Fitting a helical minibinder to a bacterial nucleotidyltransferase domain

A site that mixes greasy side chains, exposed backbone and charges of both signs poses an awkward chemical problem: a binder has to cover the nonpolar surface while compensating the polar groups it strips of water. The site here belonged to a bacterial polymerase beta nucleotidyltransferase domain-containing protein, and its partner was a minibinder of 73 residues.

Target sequence: MDHMIVQCLREAVPDLLAVYRFGSFGTDAERLESDLDIAFLAEASPSHVKRWRLAQEMATMFGREVDLIDLAQATTVFRMQVIAHGRRIWCADEVRVETYADYVFSSYARLNEERRWILQDIRERGNIYGG

Starting binder sequence: SRRAHKALLRAIADQEATDEQLISAYDAYVGALYEANGGSDDFSEETRRSIEFMGSLVTLARIENRERRAAAQ

Computed backbone of the complex, before any changes:
């Protein structure tokens, strides 16, 4: 299945850099029933419409719901979850993809520092959390 | 249900999600777990950890989205 997923994406996304499977965190029953949760990284992002259409075509092909996420259009939090806890099923250029991963981890660490400051501020004020 | 979980993951991934959209998706996720638990908030330790973890992801997404909006001037 993973080989066919990669083939579909490589044909539709000419500048594809990496493909990941994500989704059911901590489940062993993935291969029998679940939706296909797929994330990809590309140098040139496909349009939202093209990505949606590709997901529908893959859903028909595989007989499952497909959630197809463009990492370049996703939050740092989601990127970190996919890179750290997902499974990379294909990579065009190991060095470029690992450099991207390092950037994502650094960005995530900065966000955690911001979170701690905000939580500390809320405790001191006893009120407002952003806004 | 799994729909609420997926909707939450999509909201967390969305750079354009508002605080309201993220909070609403999180509340729906917790609500679905509550109903799956027989209408009880006496969750297993594993479920409690998942709720707390997803809450932390929502918080981080809100921070990043706020920074993104501020920088868009």
């Amino acid at each position: 299945m993973d080989h066919m997923i990669v083939q579909c994406l490589r044909e539709a996304v000419p500048d594809l850099l990496a493909v990941y499977r994500f989704g059911s965190f901590g489940t062993d029953a993935e291969r029998l029933e679940s939706d296909l949760d797929i994330a990809f990284l590309a140098e040139a992002s496909p349009s939202h419409v093209k990505r949606w259409r590709l997901a529908q075509e893959m859903a028909t092909m595989f007989g499952r719901e497909v959630d197809l996420i463009d990492l370049a259009q996703a939050t740092t939090v989601f990127r970190m979850q996919v890179i750290a806890h997902g499974r990379r099923i294909w990579c065009a250029d190991e060095v470029r993809v690992e450099t991207y991963a390092d950037y994502v981890f650094s960005s995530y660490a900065r966000l955690n520092e911001e979170r701690r400051w905000i939580l500390q501020d809320i405790r001191e004020r006893g009120n407002i959390y952003g806004g | 249900s799994r729909r609420a979980h997926k909707a939450l993951l999509r909201a967390i991934a969305d750079q354009e999600a508002t605080d309201e959209q993220l909070i609403s998706a999180y509340d729906a996720y917790v609500g679905a777990l509550y109903e799956a638990n027989g209408g009880s908030d006496d969750f297993s330790e594993e479920t409690r950890r998942s709720i707390e973890f997803m809450g932390s992801l929502v918080t981080l997404a809100r921070i990043e989205n706020r920074e993104r909006r501020a920088a868009a001037q």

All structures and changes in binding were predictions, not measurements.

In the starting model, the binder's first helix presented Lys6 and Arg10 to an acidic patch formed by target Asp35, Asp37 and Asp67, then ended against the target loop around Thr75. Its third helix lay across target Val77, Tyr108 and Leu111, near Arg110 and Arg115. In each round a script chose a mutation of the best design so far, called the reference, and the mutation was kept only if the variant ranked higher.

1. The first round changed binder leucine 60 to tyrosine. The leucine, on the third helix, nestled among target Val77, Tyr108, Leu111, Asn112 and Arg115. The variant ranked far lower than the reference. It could not be placed on the target with confidence, so its contacts were unknown, but a long, rigid phenol was probably too much for that space.

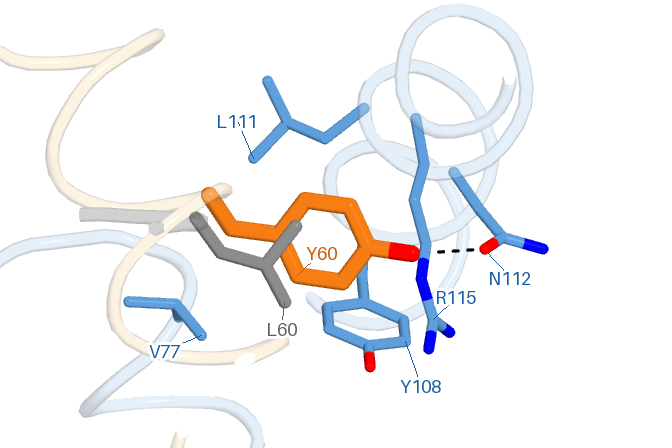
Binder leucine 60 to tyrosine, with the old side chain in gray, the new one in orange, and target Val77, Tyr108, Leu111, Asn112 and Arg115 in blue. Here and below, any dashes link polar atoms that lie close in one sampled model; the text goes by what most predictions agree on, which may be fewer bonds.

2. Earlier in the same helix, phenylalanine 53, which rested against target Gln81, was changed to threonine. This was predicted to diminish binding. Thr53 made no lasting contact, and binder Leu60 lost touch with target Val77, although binder Glu64 gained a hydrogen bond to that valine's backbone. The short side chain apparently could not reach the surface the ring had covered.

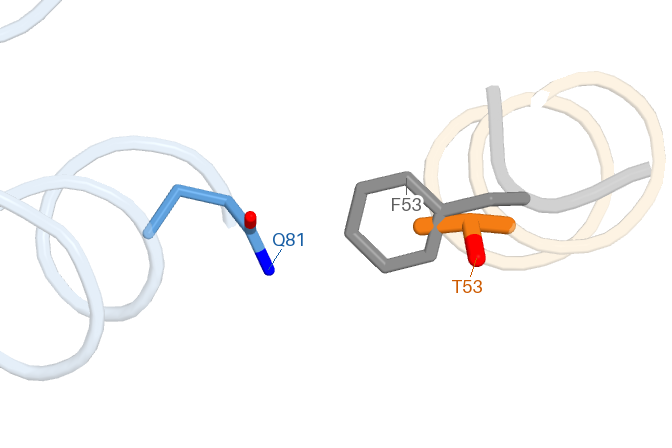
Binder phenylalanine 53 to threonine, beside target Gln81.

3. Binder alanine 13 to threonine altered the end of the first helix, where the alanine touched target Phe78 and formed a backbone-to-backbone hydrogen bond with target Thr75. By the model, the variant was much less likely to bind. No reliable pose emerged. With the main chains so close, a branched side chain may have forced them apart.

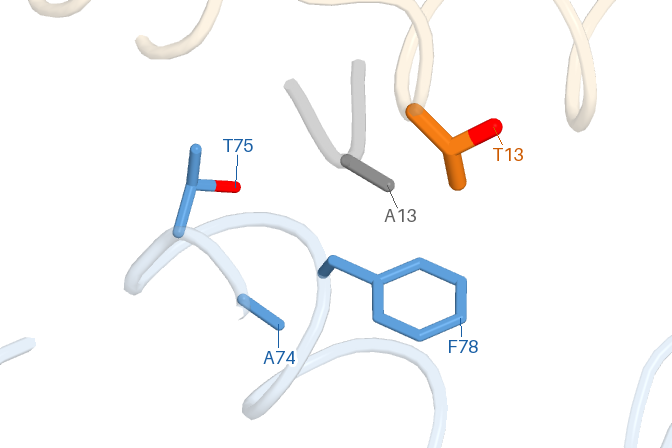
Binder alanine 13 to threonine, with target Ala74, Thr75 and Phe78.

4. Binder leucine 60 to glycine replaced the residue seated among target Val77, Tyr108, Leu111, Asn112 and Arg115. The design was expected to be a far weaker binder, and its position on the target was uncertain. Glycine presumably left the hollow empty and loosened the helix. Taken with the tyrosine result, this suggested limits on size in both directions.

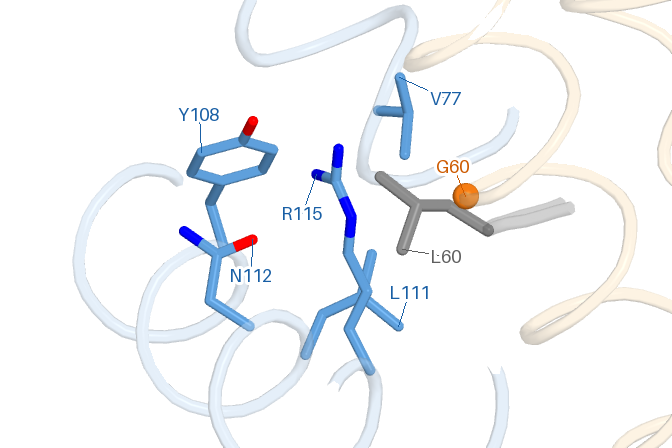
Binder leucine 60 to glycine, among target Val77, Tyr108, Leu111, Asn112 and Arg115.

5. This round changed glutamate 64 to glutamine on the binder's third helix. The glutamate lay against target Thr75, Thr76 and Leu111, hydrogen bonding to both the backbone and the side chain of Thr76. Predicted binding was much worse, with no dependable model of the complex. Since the shapes are nearly identical, the carboxylate itself probably mattered: Thr76 begins a target helix, where free backbone NH groups tend to welcome negative charge.

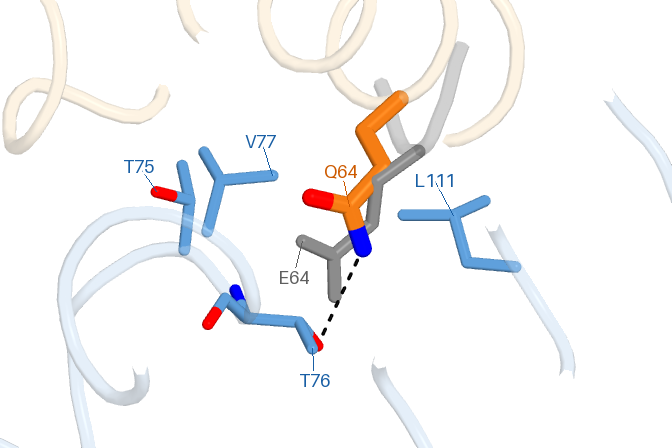
Binder glutamate 64 to glutamine, with target Thr75, Thr76, Val77 and Leu111.

6. Binder glutamate 64 to isoleucine put a hydrocarbon in place of the same hydrogen-bonding partner of target Thr76. It ranked far below the reference and gave no trustworthy pose. Isoleucine might suit nearby target Leu111, but its side chain cannot accept hydrogen bonds, so it likely left the polar groups of Thr76 unsatisfied.

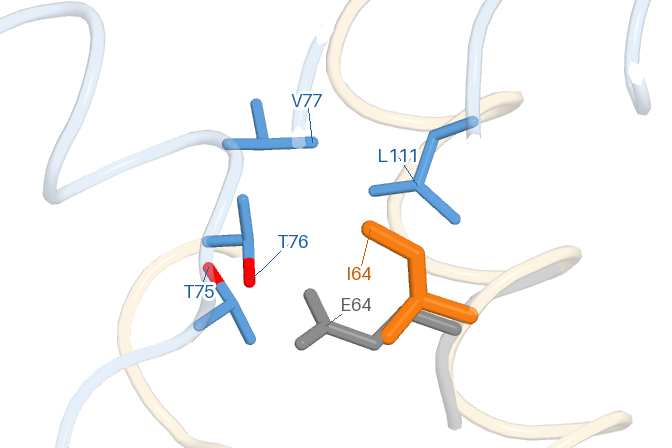
Binder glutamate 64 to isoleucine, laid onto the earlier design's pose, with target Thr75, Thr76, Val77 and Leu111.

7. Binder glutamate 64 to histidine offered a polar ring where the carboxylate had met target Thr76. The mutation was predicted to diminish binding sharply, and again the complex was poorly defined. Histidine can form hydrogen bonds, but it has a different reach and no negative charge. Loss of the carboxylate was the simplest explanation shared by glutamine, isoleucine and histidine.

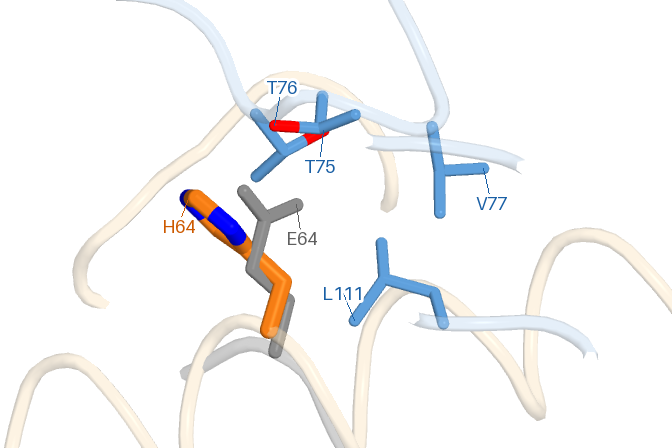
Binder glutamate 64 to histidine, near target Thr75, Thr76, Val77 and Leu111.

8. Threonine 59 to isoleucine changed a residue of the binder's third helix that leaned on target Arg115. The variant was predicted to bind worse. Ile59 only grazed target Arg115 and Leu119, suggesting that it had given up a hydroxyl near a charged group without gaining useful nonpolar packing.

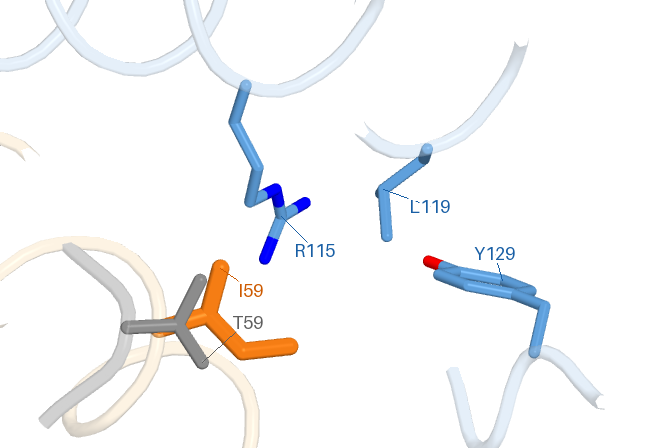
Binder threonine 59 to isoleucine, with target Arg115, Leu119 and Tyr129.

9. A turn farther along, binder arginine 62, which had no persistent contact with the target, was changed to tyrosine. This design ranked lower. The tyrosine did not engage the target either, so the contacts did not explain the result.

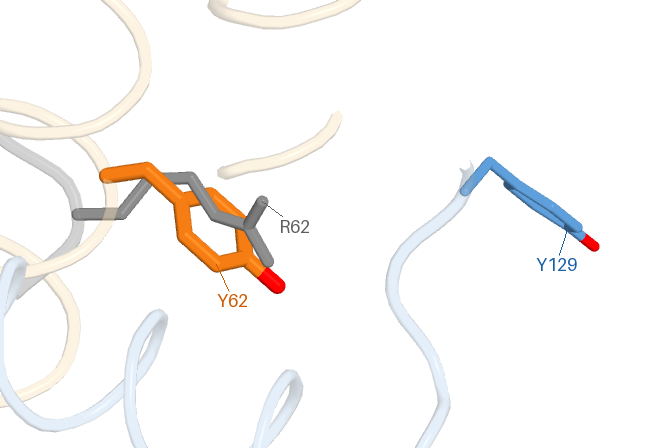
Binder arginine 62 to tyrosine, with target Tyr129.

10. Binder alanine 13 to methionine introduced a long, flexible side chain where a methyl group had touched target Phe78, beside the backbone bond to Thr75. A much weaker binder was expected, and the model settled on no convincing arrangement. Methionine is unbranched, so volume alone seemed enough to cause trouble here.

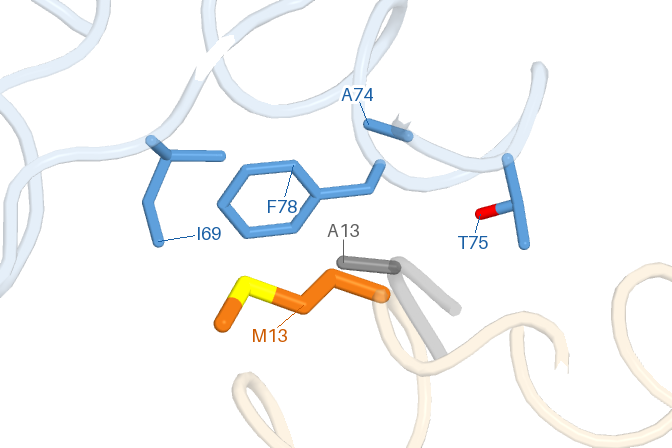
Binder alanine 13 to methionine, with target Ile69, Ala74, Thr75 and Phe78.

11. Binder alanine 13 to valine placed a compact hydrophobic group at the same junction with target Thr75 and Phe78. The model made binding far less likely and offered no secure pose. Valine resembles threonine without the hydroxyl, so their shared outcome pointed to crowding more than polarity.

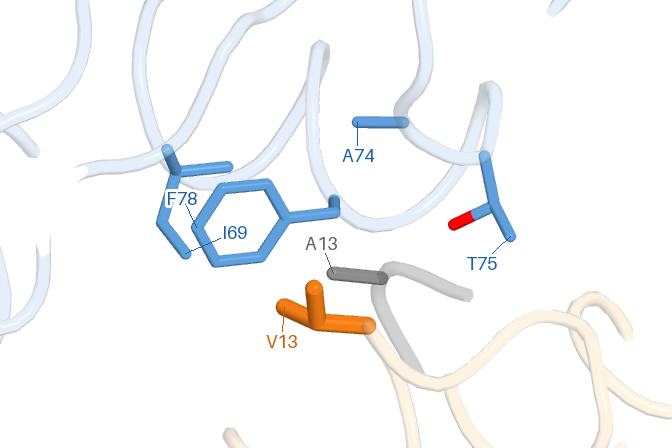
Binder alanine 13 to valine, near target Ile69, Ala74, Thr75 and Phe78.

12. Binder alanine 13 to serine added a hydroxyl to the residue adjoining target Thr75 and Phe78. The variant ranked lower, though less drastically than with the larger replacements. Ser13 kept both the backbone hydrogen bond and the contact with Phe78. It apparently fitted, but may have paid for burying a polar group against an aromatic ring. The starting design remained the reference.

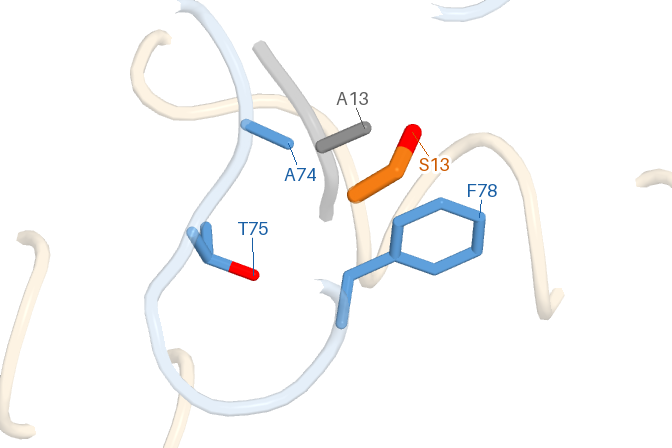
Binder alanine 13 to serine, with target Ala74, Thr75 and Phe78.

13. Asparagine 65 to serine shortened a residue of the binder's third helix that only brushed target Thr75. The mutation was predicted to boost binding, and this design became the reference. Ser65 had no regular partner on the target, and binder Leu60 lost its contact with target Val77, so the contacts offered no clear explanation. Possibly a smaller residue sat more easily beside the target loop.

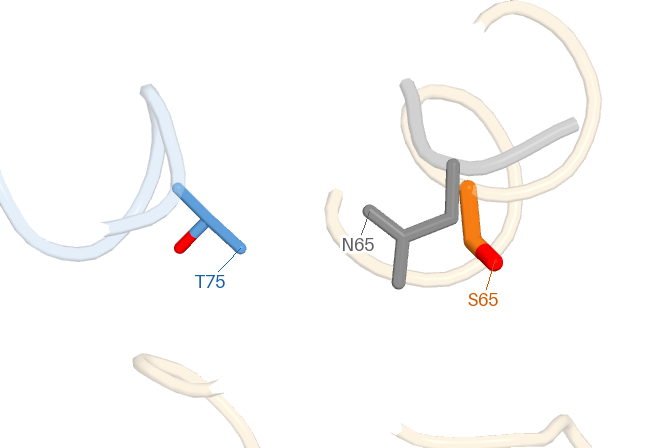
Binder asparagine 65 to serine, beside target Thr75.

14. With Ser65 in place, binder leucine 60 was changed to valine. In this reference the leucine touched target Tyr108, Leu111, Asn112 and Arg115. The variant was expected to be a weaker binder and was dropped. Val60 reached target Val77 and kept the other contacts except Asn112, while binder Lys6 and Ser56 picked up packing with target Asp67 and Arg115, respectively. Valine probably filled the hollow less fully and suited the helix less well, despite those additions.

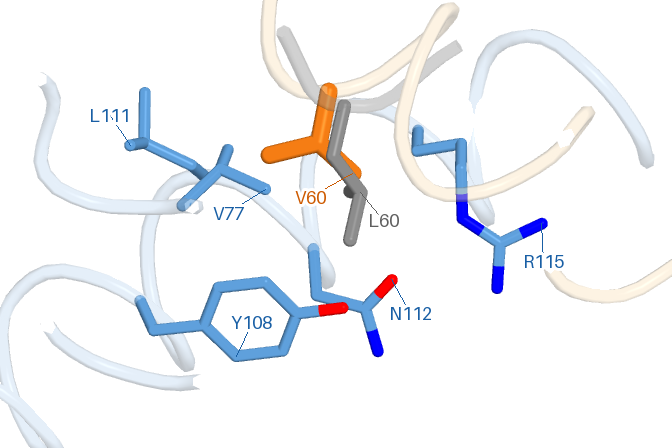
Binder leucine 60 to valine, among target Val77, Tyr108, Leu111, Asn112 and Arg115.

15. Aspartate 14 to leucine altered the loop after the binder's first helix, where the aspartate made glancing contact with target Thr75. By the model, this design was less likely to bind, so the reference stood. Leu14 was just as peripheral. The cost may have come from exposing a greasy side chain or changing the loop's preferred shape.

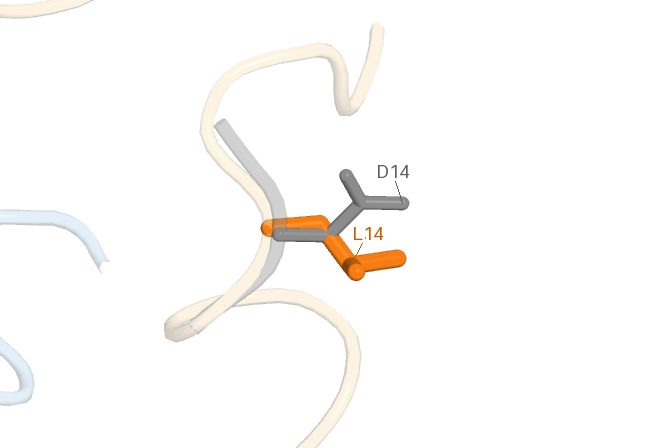
Binder aspartate 14 to leucine, with no target residue near enough to be drawn.

16. Binder threonine 59 to aspartate revisited the residue resting on target Arg115. The variant was predicted to bind better and became the reference, carrying Ser65 with it. Asp59 kept the packing and added a salt bridge to Arg115, while binder Glu64 ceased to pack against target Thr75. Charge pairing was the likely benefit, consistent with isoleucine's poorer showing at this position.

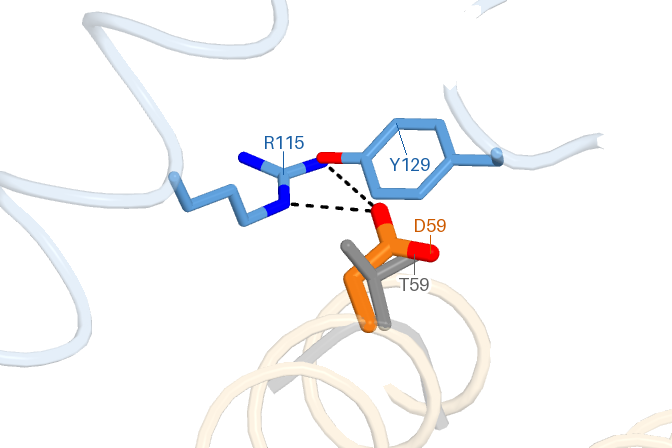
Binder threonine 59 to aspartate, with target Arg115 and Tyr129.

17. Alanine 61 to valine enlarged a residue of the binder's third helix that scarcely reached target Val77. The design ranked higher, and the mutation was kept. Val61 now packed against Val77, so its extra methyl groups probably closed a small nonpolar gap.

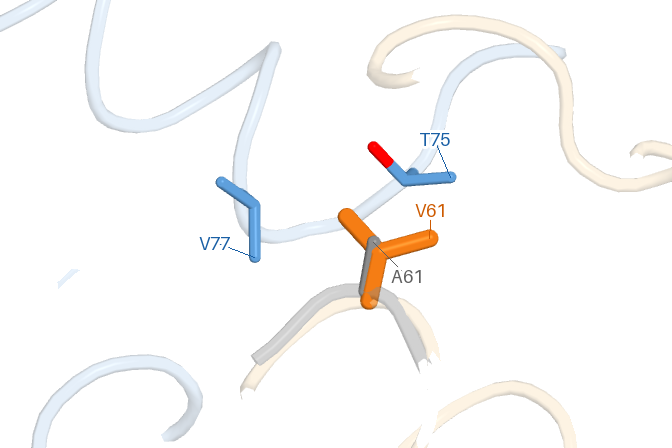
Binder alanine 61 to valine, with target Thr75 and Val77.

The best design combined asparagine 65 to serine, threonine 59 to aspartate and alanine 61 to valine. It ranked far higher than the start, and its interface was predicted with confidence.

Final binder sequence: SRRAHKALLRAIADQEATDEQLISAYDAYVGALYEANGGSDDFSEETRRSIEFMGSLVDLVRIESRERRAAAQ

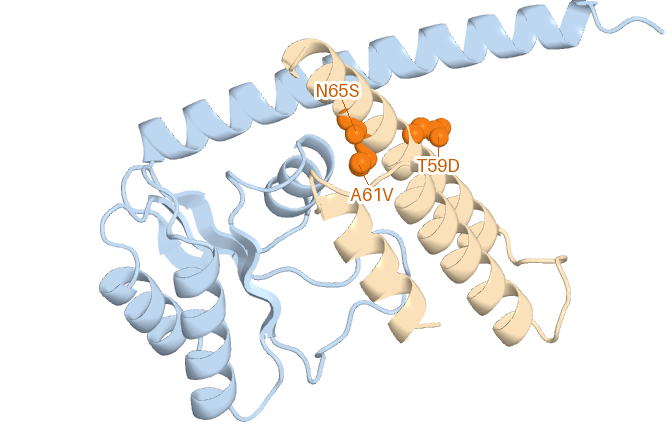
The whole final complex, with the target in pale blue, the binder in pale orange, and the mutated side chains Asp59, Val61 and Ser65 as orange spheres.

Overall, the predictions favored preserving three binder positions. Position 13 called for alanine, apparently small and nonpolar enough to meet target Phe78 while its backbone bonded to Thr75. Position 60 called for leucine, a medium-sized aliphatic residue in the hollow around target Tyr108 and Leu111. Position 64 called for glutamate, with its carboxylate on target Thr76. Around these, the predictions preferred an acid at 59 facing target Arg115, valine at 61 against target Val77, and serine over asparagine at 65. They also preferred phenylalanine to threonine at 53, although the ring's partner shifted from target Gln81 to Gly26 in the final model.

That model also paired binder Lys6 and Arg10 with the target's acidic patch and binder Glu67 with target Arg110. Binder His5 bonded to the backbone of target Phe25, binder Gln15 lay along target Gln73 to Thr75, and binder Ile63 covered the target helix from Leu111 to Ile118. None of these residues was varied, so their individual worth remained untested.

The predictions argued most strongly against adding bulk at binder position 13, overfilling or emptying the space at 60, and removing the carboxylate at 64. They also disfavored greasier residues at 14, 59 and 62, which found little to pack against. What they favored was a close fit at the center, extended by side chains that matched a specific neighbor in charge or shape.